Scientist: The target is a DUF2283 domain-containing protein, with this sequence: MKEPYLEVTFRHGQPLAAYLYLPRQQGEKSRKTAKAGQGLIIDFGESGNPIGIEITAPSNVTADDINCVLVKLGLSRISNKELAPLHAA

The starting antibody Fv, numbered sequentially along its heavy (H:) and light (L:) chains, is: VH: EVKLLESGPGLVQPSQTLSLTCTVSGFDDTGSIDSWVRQPPGKGLEWIAAISDDGSTKYNSALKSRLSINRDTSKSQVFLKMNSLQTEDTAIYFCTRSFANVGLLYWGPGTMVTVSS VL: DIQMTQSPPSLSASLGDKVTITCQASQDVGTQLAWYQQKPGKAPRQLIRYANQRTLGTPSRFSGSGSGRDFSFSISNVASEDIASYYCLQWRSGYTFGAGTKLEIK

Folding the sequences together gives this model.
């Protein structure tokens, strides 16, 4: 997987949670996590690489919050358009 | 964005103690790992020490007895102290910061330290 | 302690060439290996992490491969701005740089 990919879970038409997939080896699973603030949790794979960002409270997080984490990890920002599903009503 | 800037004495005499400061801006300390790396003139890179956001430290085993790394999170500063300087400690000293486990990601421009009588 | 054996110590290439640099770890480091570029008078810049993942801003002509103990770094279509020294770094246990490879362009 070369590109980040956002998956959003809805309940009653509202975003309940989301997951941002980061570049990873096929079948790689989370082995460790770290809190990144604002209800964001970074998942790390077996080799210690970041493989995903859990978004536990989409209503409490902005696109800037997510992109700050990506920049800290040395990854490209994601456009507000691509992150728009986090706040779909 | 993230900026790191080293400051230090420039010229020091053998047997003295080196004190270096790295000031970090544009990046909070949460999940950070800060390191010092040195490079003697015309030579390769040598990792010296690291400190994590929880205060735990690691040192290059060959230098450990002479080193101390500390952090002041309220000022976003990282400090390196090296005792008993020798001419072989002459090098450019870099500070680095990474978030989590991504290697040594952000680097300062380095500061030259010359150990000479 | 983990040692990194990097080769060759120097390379001379023509514009447009492909060059390859290798690092061998004394112990298994998984994929916790990065490649750095250092231009004269500048701080190192991370180009590749986790053996094969390009860091933000790294041109696609730079690539890496390997796992465990044996790693390769390649520059395709070498350009004049690639004049630099290149270093591998493992961080599985402590931090260890390779000795470096100086690349010159004819």

Colleague: Every structure and binding outcome here is computed rather than measured.

Scientist: Would H:Y106L bind better or worse than the starting template?

Colleague: Worse, by prediction. In CDR-H3, the tyrosine hydrogen-bonds to the backbone of V71 in the target's helix. Leucine has no hydroxyl to offer, which may be why the variant cannot be placed reliably.

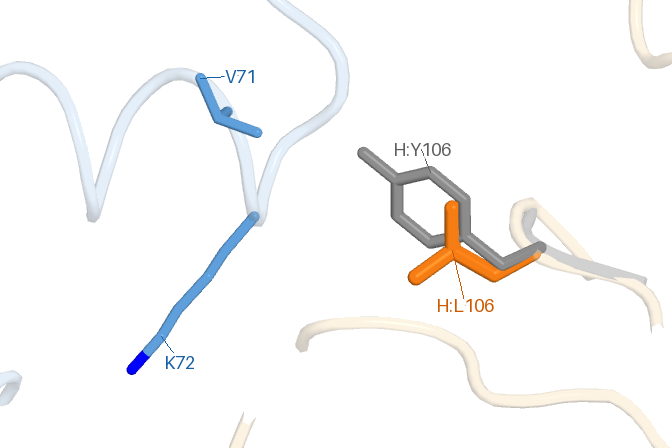
H:Y106L overlaid on the earlier pose near target V71 and K72, with the old side chain gray, the new one orange and target residues blue. Only one of the repeated predictions is pictured each time, with dashes for its possible hydrogen bonds; the text counts only contacts that most of the models share.

Scientist: With L:L56V, would binding get stronger?

Colleague: No, it is expected to stay about the same. This CDR-L2 residue keeps its backbone hydrogen bond to target G74, while its packing shifts from L75 and S76 to G74 and L75. A bond between backbones needs no particular side chain, which probably explains the tolerance.

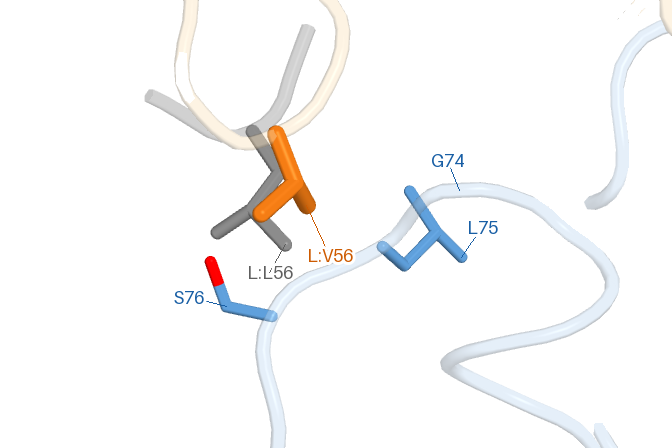
L:L56V beside target G74, L75 and S76.

Scientist: Does L:R49K raise, lower or preserve binding?

Colleague: It lowers predicted binding. This framework arginine hydrogen-bonds to the backbone of target L73, and with lysine the pose becomes uncertain. The charge is unchanged, so arginine's reach and its broad, hydrogen-donating tip seem to matter.

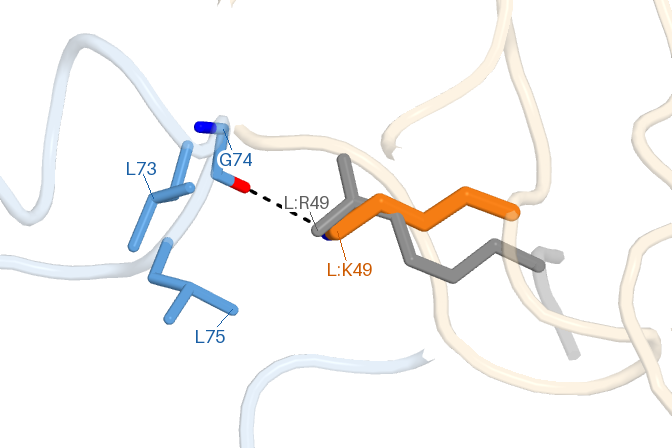
L:R49K near target L73, G74 and L75.

Scientist: Would H:V102L hold the target more firmly?

Colleague: About as firmly as before, in the model. Valine in CDR-H3 rests on target P50, whereas leucine rests on L73. That looks like an even trade of hydrophobic contacts, and the template keeps valine.

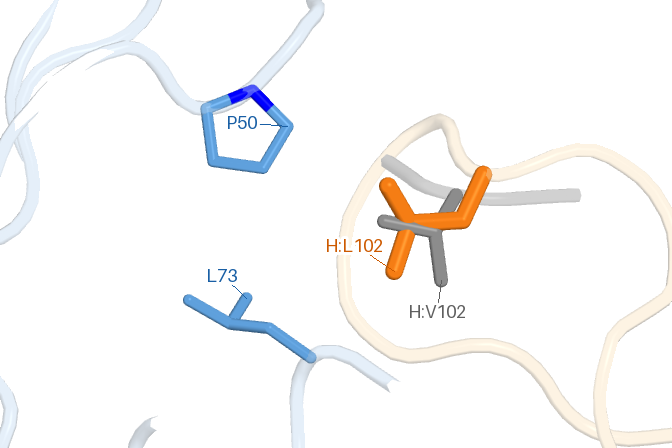
H:V102L with target P50 and L73.

Scientist: Are H:F99W and L:R49Y together better or worse?

Colleague: They are predicted to be worse. H:F99, in CDR-H3, packs against target I42, K72 and L73, and L:R49 bonds to the L73 backbone. The variant has no dependable pose. Tryptophan may be too bulky, or tyrosine a poor substitute for arginine, but this step cannot separate them.

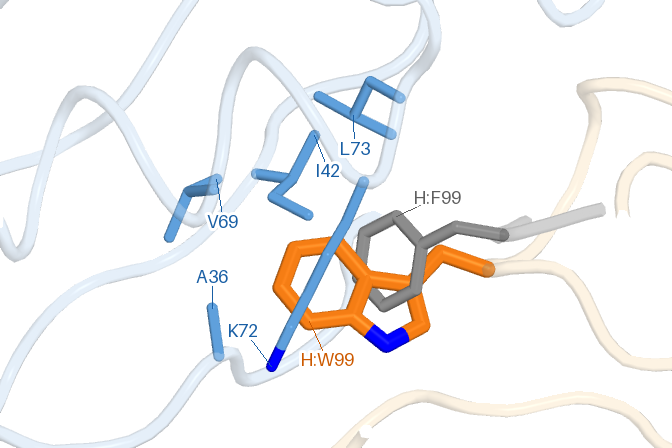
H:F99W among target A36, I42, V69, K72 and L73.

Scientist: Would L:Q32H strengthen binding?

Colleague: No, computed binding is about the same. The CDR-L1 glutamine only grazes target S47, and histidine hydrogen-bonds to its backbone. Such a bond may do little more than replace one to water. Glutamine stays.

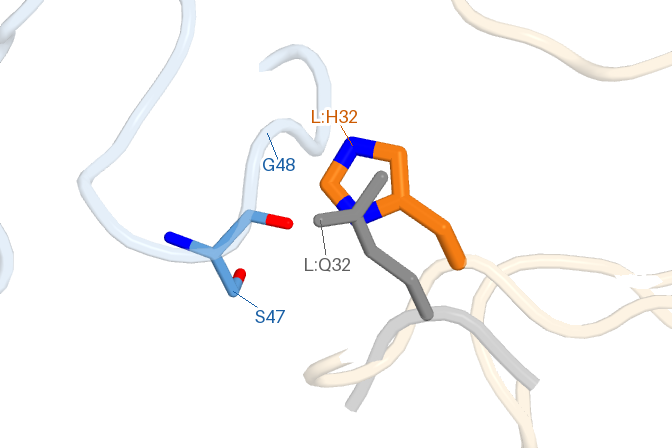
L:Q32H near target S47 and G48.

Scientist: What does H:L105P do to binding?

Colleague: It lowers it, according to the prediction. The leucine just brushes target K72, L73 and G74, yet proline leaves the placement unclear. Proline restricts the backbone and lacks an amide hydrogen, so it may distort CDR-H3 right beside H:Y106.

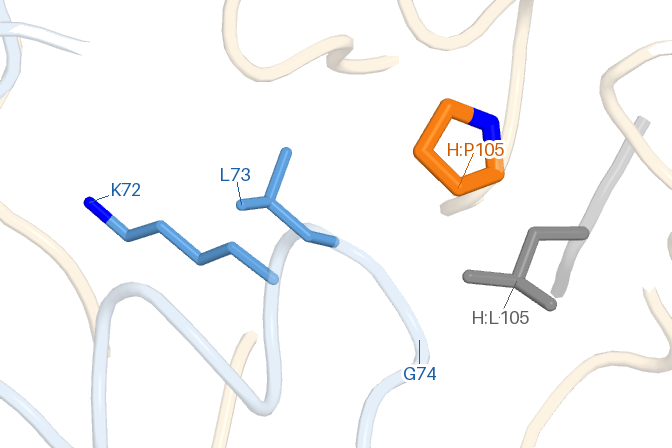
H:L105P near target K72, L73 and G74.

Scientist: Would H:G31L with L:T31I give a firmer hold?

Colleague: Yes, the modelled hold is firmer, and both enter the template. In CDR-H1, leucine reaches A34 on a target strand, where glycine made no lasting contact. In CDR-L1, threonine skimmed target Q25, while isoleucine lies against S47. Both add nonpolar surface, so either could be responsible.

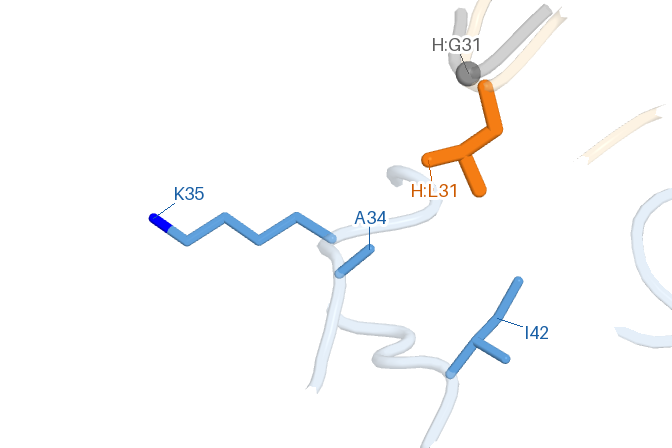
H:G31L beside target A34, K35 and I42.

Scientist: Is H:D54S better or worse than that template?

Colleague: Better, by prediction, so it is carried forward. Neither residue at this CDR-H2 position touches the target consistently, and L:Y50 even loses its packing on target P50. The mutation removes a negative charge, but the contacts do not explain the gain.

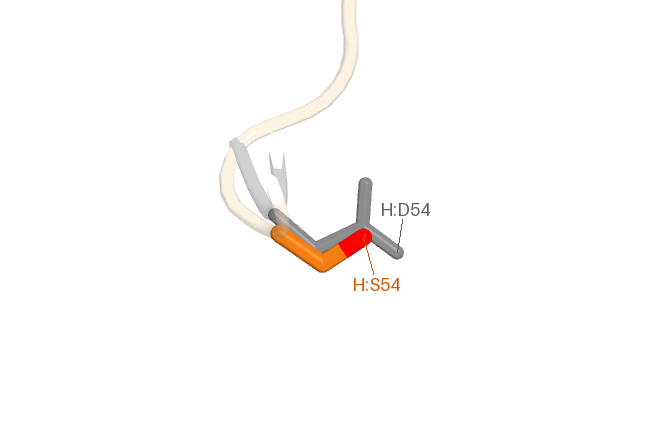
H:D54S, with no target residue close enough to draw.

Scientist: If the binder carries H:G103A, does binding get stronger?

Colleague: Yes, it is expected to, and alanine joins the template. Neither residue makes steady contact itself. Elsewhere, H:F99 gains target V69, H:N101 bonds to the G48 backbone and L:Y50 regains P50, though L:L56 loses packing on G74. Alanine is less flexible than glycine and may steady CDR-H3.

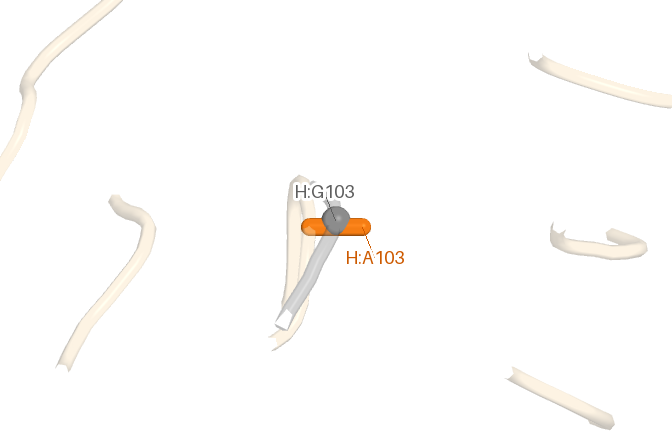
H:G103A, with no target residue within drawing range.

Scientist: Does H:F27S raise, lower or preserve binding?

Colleague: It lowers predicted binding sharply. The CDR-H1 ring lies against target K72, whose side chain is largely hydrocarbon, and serine loses that contact. H:F99 also comes away from target I42, V69 and L73, suggesting that H:F27 supports the wider hydrophobic patch.

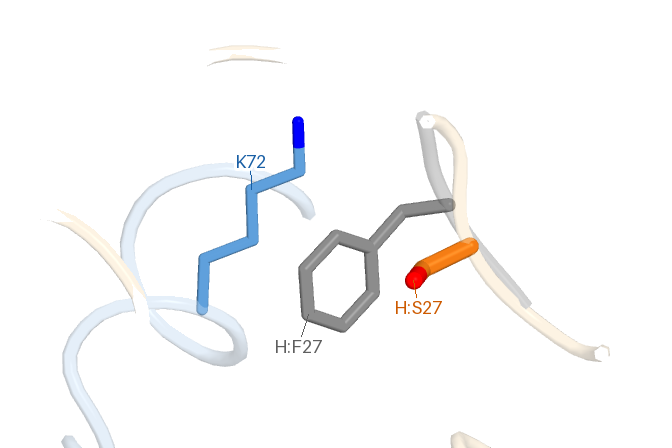
H:F27S beside target K72.

Scientist: Would H:N101G hold on more firmly?

Colleague: Yes, more firmly in the model, and it becomes the template. The CDR-H3 asparagine hydrogen-bonds to the backbone of target G48, whereas glycine only brushes F44 and G48. L:Y50 also loses P50. Those losses cannot account for a gain; perhaps glycine relieves crowding or backbone strain.

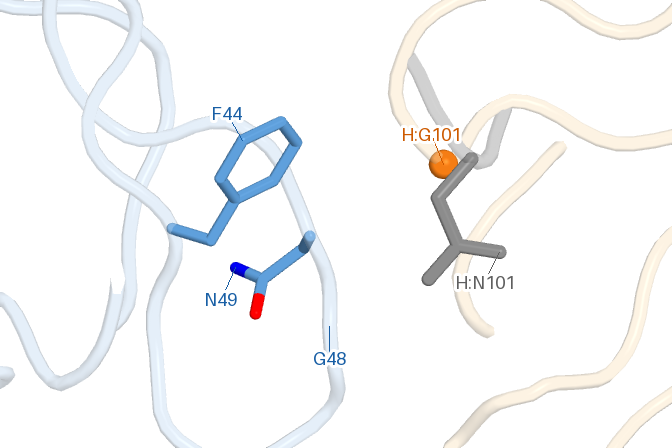
H:N101G near target F44, G48 and N49.

Scientist: Is reverting with L:I31T better or worse?

Colleague: Neither; the prediction is about the same, so isoleucine stays. Packing against target S47 fades to a light touch, while L:N52 gains a hydrogen bond to target Q25. This hints that H:G31L drove the earlier paired gain, although the template has changed since.

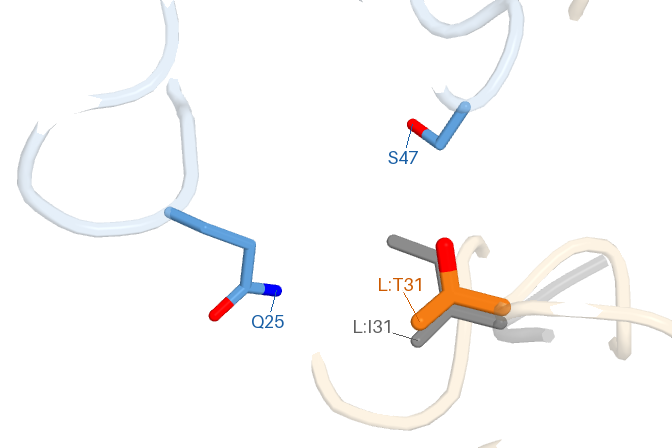
L:I31T with target Q25 and S47.

Scientist: Would L:Q32R make binding stronger?

Colleague: No, it should stay about the same, by computation. Like histidine, arginine turns a glancing contact with target S47 into a hydrogen bond to its backbone. That bond seems to add little, and the template keeps glutamine.

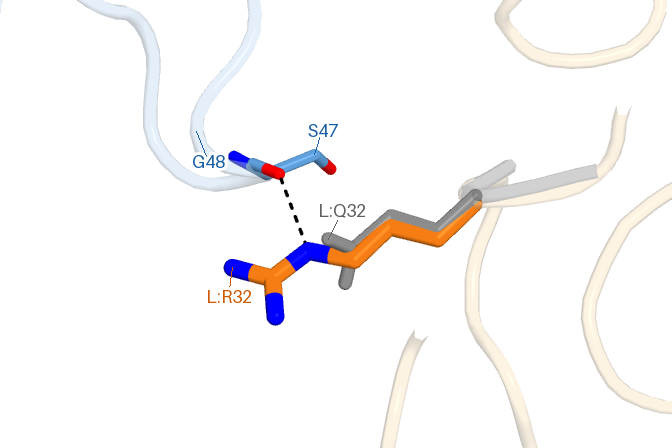
L:Q32R near target S47 and G48.

Scientist: How do H:L31V and H:F99M together affect binding?

Colleague: They lower predicted binding greatly. H:L31 covers target A34 and A36, and H:F99 sits against I42, K72 and L73, but no trustworthy pose emerges for the variant. Valine is shorter and methionine lacks a flat ring. Both remain hydrophobic, so shape probably matters, though neither can be blamed alone.

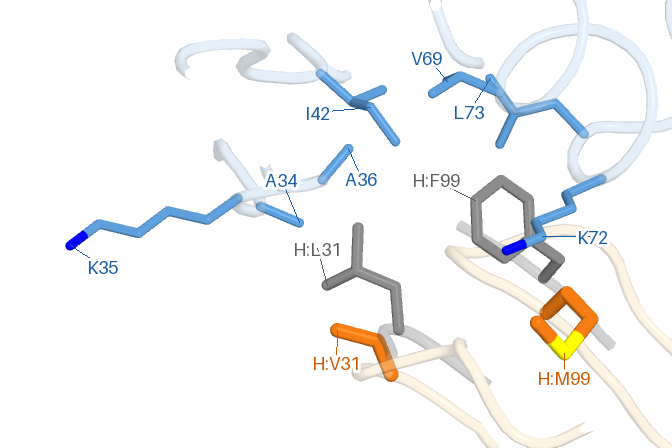
H:F99M and H:L31V with target A34, A36, I42, K72 and L73.

Scientist: Would H:A100F give a firmer grip?

Colleague: No, the modelled grip is much weaker. The CDR-H3 alanine fits against target F44, and phenylalanine touches both F44 and K32. However, H:F99 loses target I42 and L73, and H:V102 shifts from P50 to L73. The large ring appears to push its neighbors out of place.

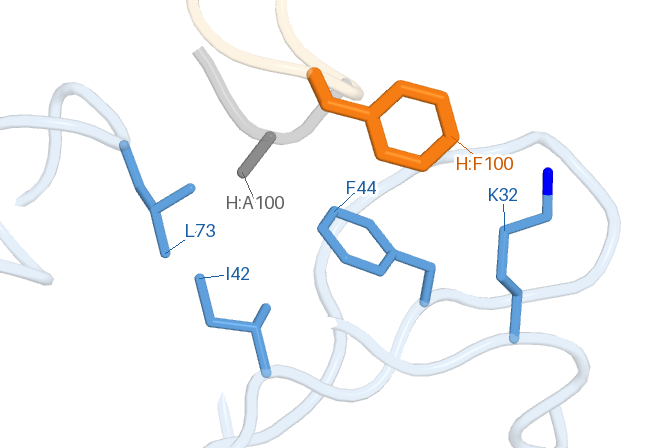
H:A100F among target K32, I42, F44 and L73.

Scientist: Would H:T30V with L:Y50L bind better or worse?

Colleague: Far worse, by prediction. In CDR-H1, valine keeps threonine's packing on target A36, and its backbone gains a hydrogen bond to K72. In CDR-L2, tyrosine packs against target G48 and N49 and bonds to both backbones, while leucine retains only the N49 packing. H:F99 also loses I42 and L73, and H:V102 loses P50. The missing tyrosine bonds are a plausible cause, but neither mutation is tested alone.

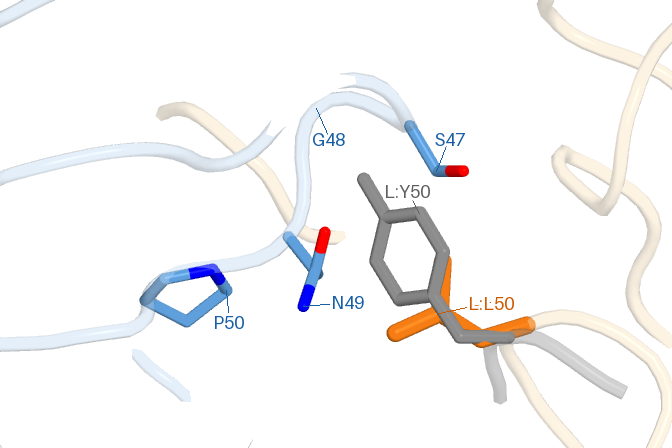
L:Y50L beside target S47, G48, N49 and P50.

Scientist: Which design comes out best overall?

Colleague: The template carrying H:G31L, H:D54S, H:N101G, H:G103A and L:T31I. It is predicted to bind far better than the start, with a confidently modelled interface. Its sequence is: VH: EVKLLESGPGLVQPSQTLSLTCTVSGFDDTLSIDSWVRQPPGKGLEWIAAISDSGSTKYNSALKSRLSINRDTSKSQVFLKMNSLQTEDTAIYFCTRSFAGVALLYWGPGTMVTVSS VL: DIQMTQSPPSLSASLGDKVTITCQASQDVGIQLAWYQQKPGKAPRQLIRYANQRTLGTPSRFSGSGSGRDFSFSISNVASEDIASYYCLQWRSGYTFGAGTKLEIK

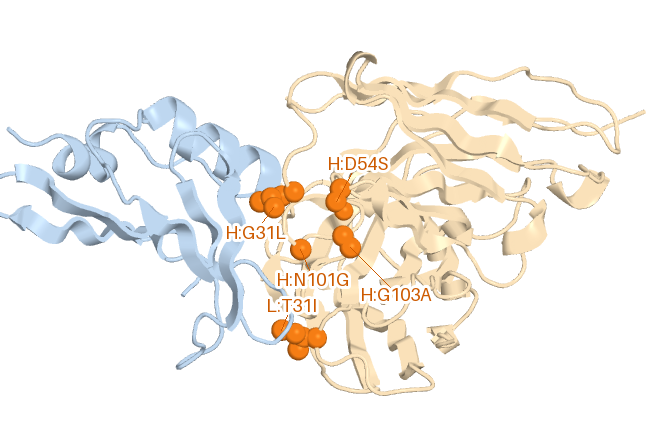
The whole final complex, with the target pale blue, the binder pale orange and side chains that differ from the start as orange spheres.

Scientist: So what does this target want from a binder?

Colleague: The predictions favor aromatic packing against its helix: H:F27 on target C68 and K72, and H:F99 on K72, L73 and the strand residue I42. H:D28 adds a salt bridge to K72, though no step tests it. Along the target's strands, they favor leucine at H:31 over A34 and A36, and a small residue at H:100 against F44.

They also favor side chains that hydrogen-bond to the target's backbone: H:Y106 to V71, L:R49 to L73 and, on less direct evidence, L:Y50 to G48 and N49. Glycine at H:101, alanine at H:103 and serine at H:54 help with little or no contact of their own. H:102, L:31, L:32 and L:56 tolerate the alternatives tried.

The predictions argue against bulk at H:100, proline at H:105, a small polar residue at H:27, and replacing those three backbone-bonding side chains, even by lysine at L:49. A new contact is unlikely to help if it dislodges H:F99 from the target.